# Side-chain swaps in a minibinder against an EVE domain-containing protein

The target is an EVE domain-containing protein from Sulfolobales.

Target sequence: MYIVINGKINNFLFSLDDYLNRKSSFIKRFDEGIFIWGTSRLYSVEGPGTKVFLYLSRDEERGFDGCIVLSGVIKETGELKEKYWPEGEWPHYMAIKVSAIPKSVLENRDTKRWKCVTREELKKFNFRPLPGIQKLDDKIGEEIEIKLKS

Starting binder sequence: MTREEVAELALKLLKEFLPDEDVYLQYATEEFLVWSLNNEFFVALSDGAVGVFDRNGMLISTVKAGPIEELTEEELRELMKKAAEKVREEQQ

Co-folded model of the target and the binder:
């Protein structure tokens, strides 16, 4: 089963740097290949083993129009008892075993060079980005996974 | 309507349709407008959709919409009415 979660690009860039360089004390509690995402609520409904996509919302300052940038499997959720992201209050976390991040996202700080699953492509699946958790039909999730890995 | 006008009118409409609920604009971003309903349900409006969410943040209803700034007052009223109806269904 697949879900989509929504987030902001600045939080993604922080978590991506931590994923790649394993800088934070928090990420070191997990195996390599784990991506840490802060959450305002405990996402316990689907729990460990659920497949997840991270959609990043539009950011006009960066000229970023929004896209899915990551797929993975939820390995753990829980309380975040320390400050992880520099801005905001995020009392919970989701530890994601990464399945895919497009190479263009890994190699480029300039988001204009990112080749990810865009808002326009997602419209073809009758998907609309919304701030909460959205369940996806397994067939649609599999198709998005293929596009994300290609 | 401007995004500010939409946010203000939607809040008024949600209070009208759910008079016993504590309804407030929780946040606004470049992409979303989000209202809280007693911190038990949330309604979000984006270009292309209105969503209703439960207290866990799970999407429980979606209605197609046009771009926010192209919505008429009548279209916004119908969207908020449908969202409120879904909330009432979930409370029973």
């Amino acid at each position: 089963m697949y879900i989509v979660i929504n987030g902001k690009i600045n939080n993604f860039l922080f978590s991506l740097d931590d994923y790649l360089n394993r800088k934070s004390s928090f990420i070191k509690r997990f195996d390599e290949g784990i991506f840490i995402w802060g959450t305002s609520r405990l996402y316990s409904v689907e729990g460990p083993g659920t497949k997840v996509f991270l959609y990043l919302s539009r950011d006009e300052e960066r000229g970023f129009d929004g896209c899915i940038v990551l797929s993975g499997v939820i390995k753990e959720t829980g309380e975040l008892k320390e400050k992880y992201w520099p801005e905001g209050e995020w009392p919970h976390y989701m530890a994601i075993k990464v399945s895919a991040i497009p190479k263009s996202v890994l190699e480029n700080r300039d988001t204009k060079r990112w080749k990810c699953v865009t808002r326009e492509e997602l419209k073809k699946f009758n998907f609309r980005p919304l701030p909460g958790i959205q369940k996806l039909d397994d067939k649609i999730g599999e198709e998005i996974e293929i596009k994300l890995k290609s | 309507m401007t995004r500010e006008e939409v946010a203000e009118l939607a809040l008024k409409l949600l209070k009208e349709f759910l008079p016993d609920e504590d309804v407030y604009l929780q946040y606004a971003t470049e992409e979303f407008l989000v209202w809280s309903l007693n911190n038990e349900f949330f309604v979000a409006l984006s270009d292309g959709a209105v969503g209703v969410f439960d207290r866990n943040g799970m999407l429980i209803s979606t209605v197609k919409a046009g771009p926010i700034e192209e919505l008429t007052e009548e279209e916004l009223r119908e969207l908020m009415k449908k969202a409120a109806e879904k909330v009432r269904e979930e409370q029973q």

All structures here are computed models, and all outcomes are predictions rather than measurements.

## M58D

Problem: Is M58D predicted to bind more strongly or weakly than the starting sequence?

Solution: Far more weakly. The binder's loop residue M58 rests against target V45, I133 and K135; with aspartate, no reliable complex emerges. A short, charged group probably suits this largely nonpolar patch poorly.

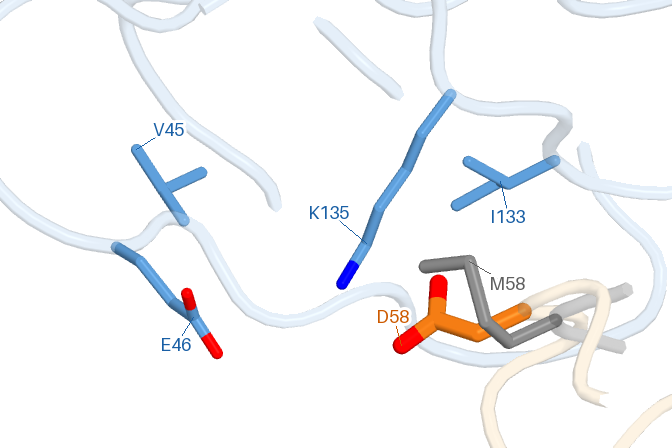
M58D near target V45, I133 and K135, with the old side chain gray, the new orange and target residues blue. Here and below, any dashes link polar atoms that lie close in one sampled model; the text goes by what most predictions agree on, which may be fewer bonds.

## E30D and F53I

Problem: Do E30D and F53I favour or disfavour modelled complex formation?

Solution: They favour it, and this variant becomes the parent sequence. Loop residue D30 keeps a hydrogen bond to target E60's backbone and adds one from its own backbone to target R58. On strand 4, isoleucine preserves phenylalanine's contacts with target P131 and G132. Neither swap can be credited alone.

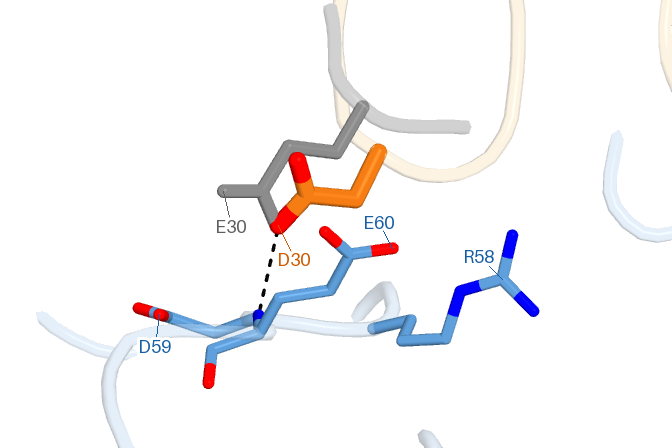
E30D beside target R58, D59 and E60.

## M58F

Problem: Should M58F bind more tightly or loosely than the parent sequence?

Solution: Neither; predicted binding is similar, and M58 stays. Phenylalanine still touches target I133 and K135 and also reaches target E46, suggesting that either large hydrophobic side chain serves.

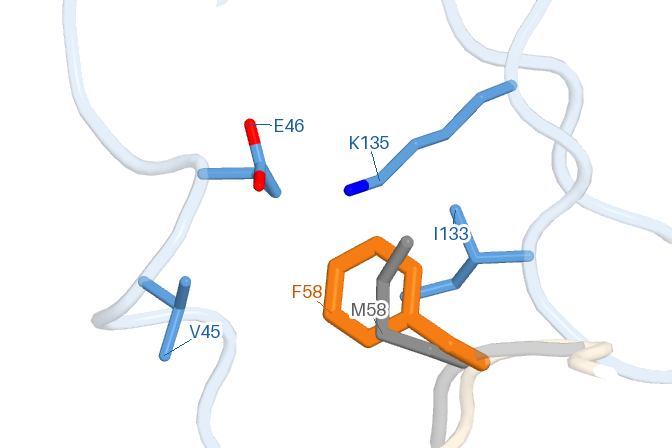
M58F among target E46, I133 and K135.

## F32L and E40R

Problem: Assume F32L and E40R are introduced. Is binding predicted to drop?

Solution: Yes, so neither is kept. On strand 2, leucine meets target P131 as phenylalanine does, while position 40 on strand 3 makes no lasting contact either way. An aromatic ring may cover proline better, though the charge reversal could also matter.

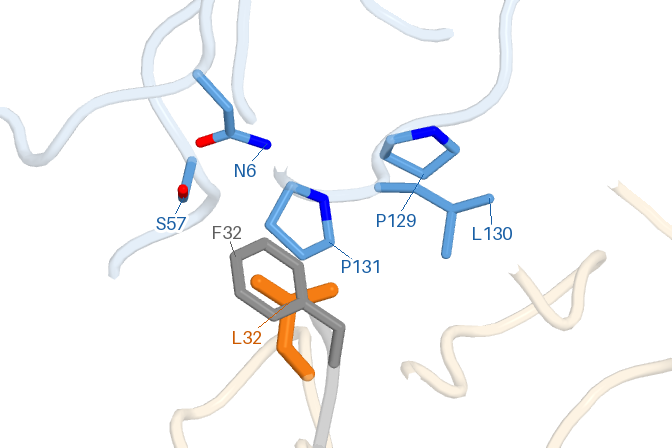
F32L near target P129, L130 and P131.

## I53H

Problem: Is I53H a predicted upgrade or downgrade?

Solution: A downgrade, so I53 stays. Histidine keeps contact with target P131 but loses target G132. Its polar ring probably matches this surface less well than a hydrocarbon does.

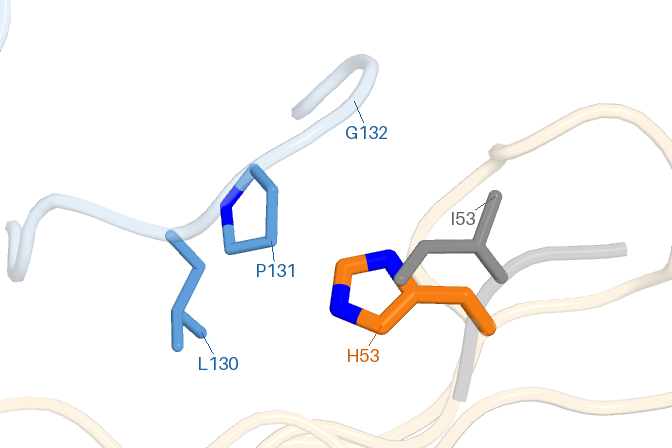
I53H beside target P131 and G132.

## S46G and G48D

Problem: Do S46G and G48D weaken the modelled interaction?

Solution: No, it tightens, and both join the parent sequence. Position 46 on strand 3 only grazes the target before and after. Loop position 48, previously just brushing target R128, now lies against target P129. Aspartate may suit the positively charged surroundings, although this pair does not separate the two effects.

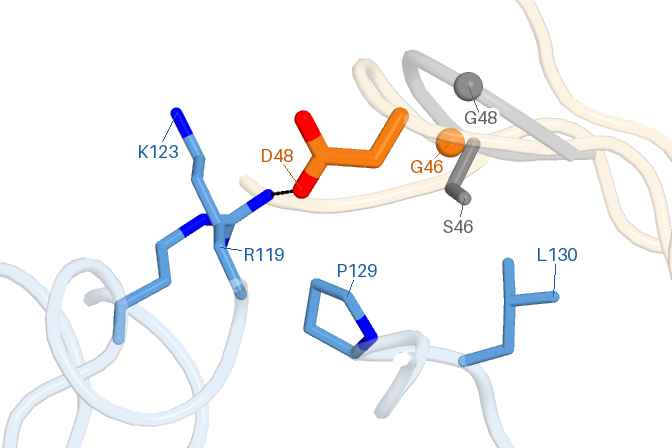
S46G and G48D near target R119, K123, P129 and L130.

## D30N and D48G

Problem: Do D30N and D48G make a stronger or weaker predicted binder?

Solution: A far weaker one, and both are discarded. Position 30 lets go of target R58 and E60, and position 48 of target P129. Removing D30's negative charge near target D59 and E60 looks helpful, but any benefit is apparently outweighed.

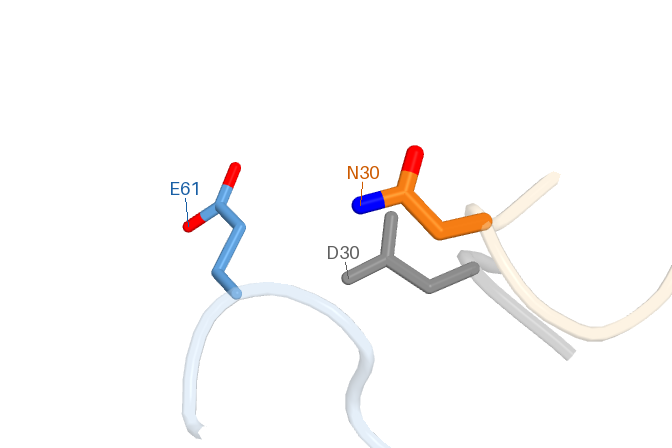
D30N near target E61, with the old binder superimposed on the new pose.

## E31S and G46Y

Problem: Is computed complex formation favoured or disfavoured by E31S and G46Y?

Solution: Strongly disfavoured; the parent sequence stands. Loop residue E31 hydrogen-bonds to target Y55 and the backbone of target R58, and pairs with target R119. The variant cannot be placed reliably. Serine may be too short for those bonds, and tyrosine may crowd the spot where G46 skims target L130.

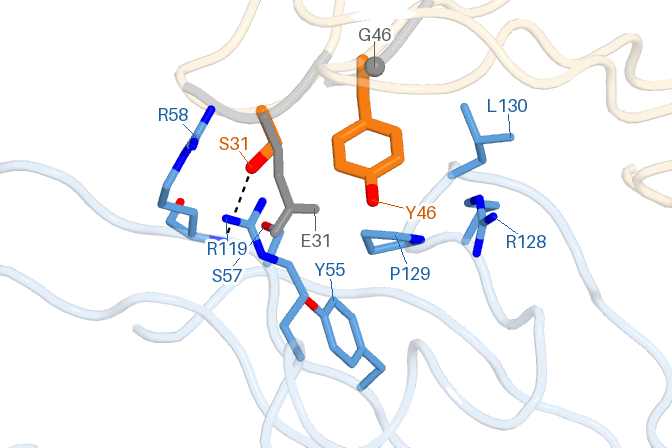
E31S and G46Y among target Y55, R58, R119 and L130.

## G46Y and R55D

Problem: With G46Y and R55D, is binding expected to be tighter or looser?

Solution: Much looser, so neither is retained. The binder's loop residue R55 lies marginally against target R41, and the variant has no dependable bound arrangement. Two failures sharing G46Y suggest that bulk there is harmful, though neither isolates it.

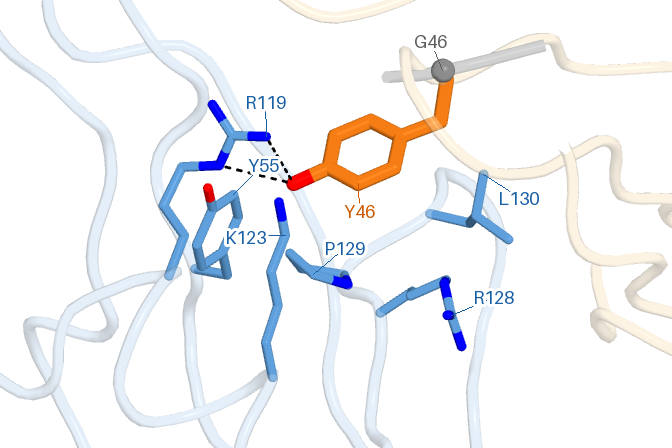
G46Y near target R128, P129 and L130.

## E31Q

Problem: Suppose E31Q is introduced. Is binding predicted to drop?

Solution: No, it is predicted to rise, and Q31 is carried forward. Glutamine keeps the hydrogen bonds to target Y55 and R58 but gives up the salt bridge to target R119, which binder D47 now supplies. Reach and hydrogen bonding seem to matter more here than charge.

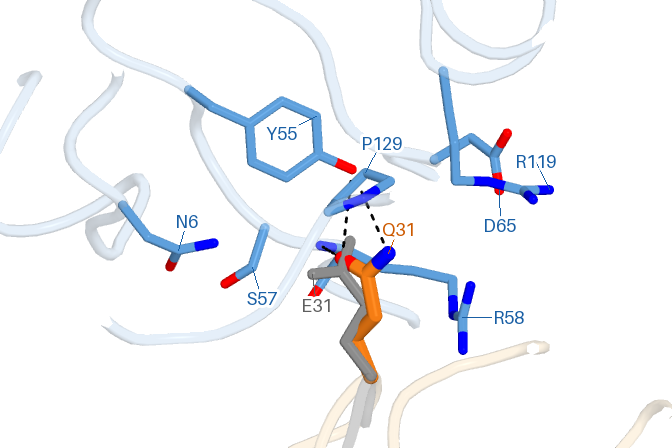
E31Q among target Y55, S57, R58 and R119.

## Q31Y and V50I

Problem: For predicted binding, are Q31Y and V50I an upgrade or a downgrade?

Solution: A large downgrade, and both are dropped. Tyrosine still contacts target S57 and R58 but loses the hydrogen bond to target Y55, and neighbouring D30 loses its bond to target R58. Position 50 on strand 4 hardly reaches target L130 either way, making tyrosine the likelier cause.

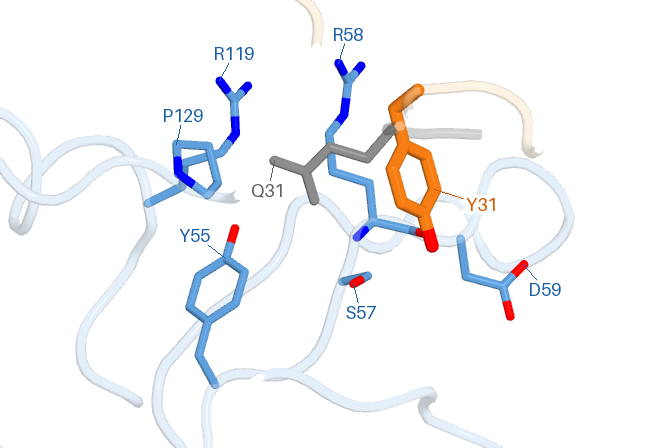
Q31Y beside target Y55, S57 and R58.

## D48G

Problem: Does D48G alone weaken the computed interaction?

Solution: Yes, greatly, so D48 stays. In the current parent sequence it forms a salt bridge with target R128, whereas glycine holds no stable contact. Binder D30 also loses two hydrogen bonds. This single swap isolates the aspartate's value, which plausibly comes from charge pairing.

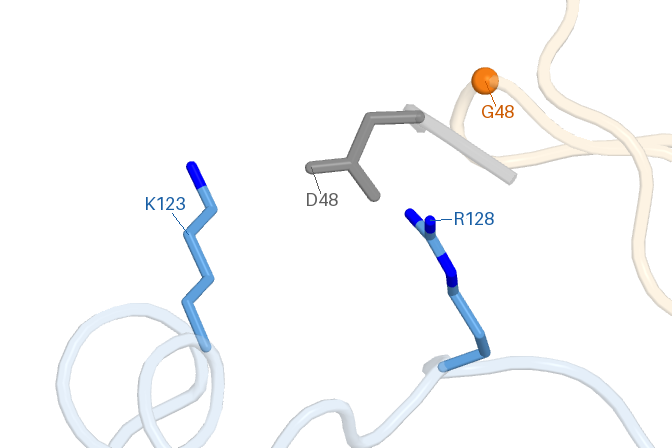
D48G near target K123 and R128.

## Q31F

Problem: Is Q31F a stronger or weaker binder in the model?

Solution: Weaker, so Q31 remains. Phenylalanine sits against target R58, D59 and E60, without glutamine's hydrogen bonds to target Y55 and R58. Ring packing apparently cannot replace them.

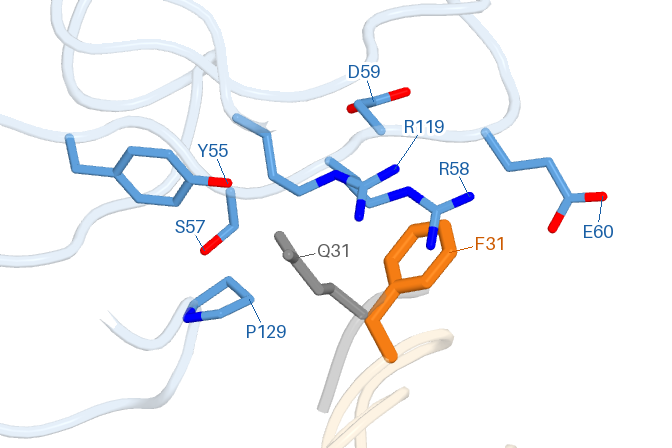
Q31F among target Y55, R58, D59 and E60.

## R55M and L59F

Problem: Are R55M and L59F predicted to favour or disfavour the complex?

Solution: They strongly disfavour it and are set aside. In the parent sequence, these loop residues use their backbones to hydrogen-bond with target R41 and I133 respectively, and L59 nestles against target L130 and Q134. The variant yields no trustworthy pose. Phenylalanine may be too bulky, but R55M could contribute.

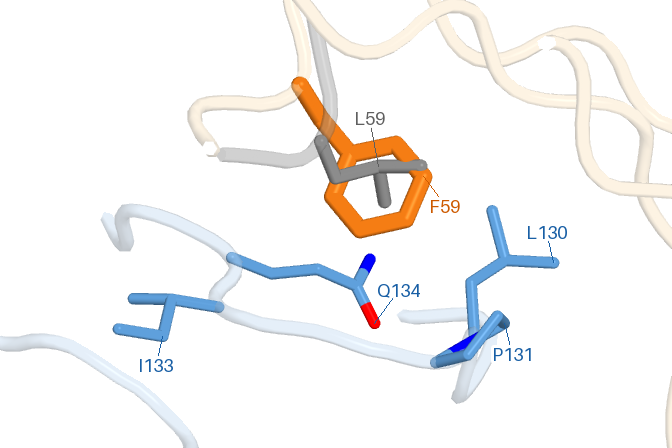
L59F beside target L130, I133 and Q134.

## L59V

Problem: Is L59V expected to bind more tightly or loosely than the parent sequence?

Solution: More tightly, and it is kept. Valine preserves leucine's contacts and adds packing against target G132 and I133, perhaps because a smaller side chain lets the loop settle closer. Meanwhile, binder D48 trades its salt bridge with target R128 for one with target R119.

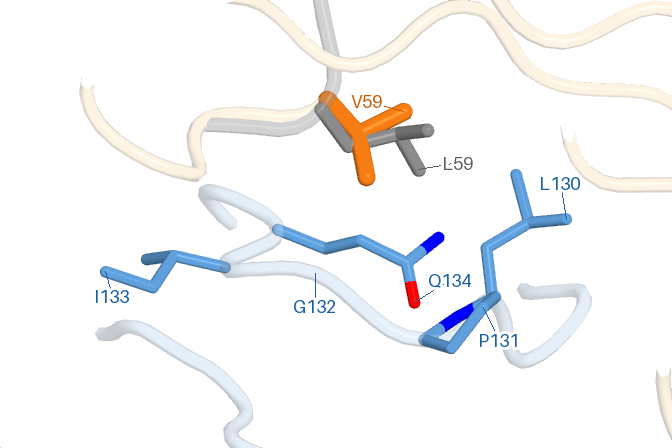
L59V among target L130, G132, I133 and Q134.

## What this target wants from a binder

The best design combines E30D, E31Q, S46G, G48D, F53I and L59V, and is predicted to bind far better than the start, with a confidently modelled interface.

Final sequence: MTREEVAELALKLLKEFLPDEDVYLQYATDQFLVWSLNNEFFVALGDDAVGVIDRNGMVISTVKAGPIEELTEEELRELMKKAAEKVREEQQ

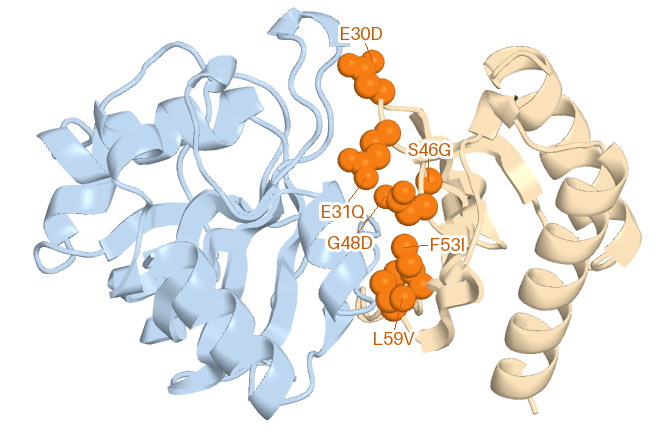
The final complex, with the target pale blue, the binder pale orange and side chains changed from the start as orange spheres.

The predictions favour hydrophobic side chains along target P129 to K135: probably an aromatic ring at binder position 32, isoleucine over histidine at 53, methionine or phenylalanine at 58, and compact valine at 59. Backbone hydrogen bonds from binder G57 and V59 to target I133 run alongside this packing.

They also favour glutamine at 31, bonding to target Y55 and R58, and aspartate at 48, facing target R119, K123 and R128. Binder D47 adds further salt bridges. D30 and G46 belong to improved variants, though neither is tested alone.

The models argue against aspartate at 58, aromatic rings at 31 and glycine at 48. Large rings at 46 and 59 also look unfavourable, on the evidence of paired swaps only.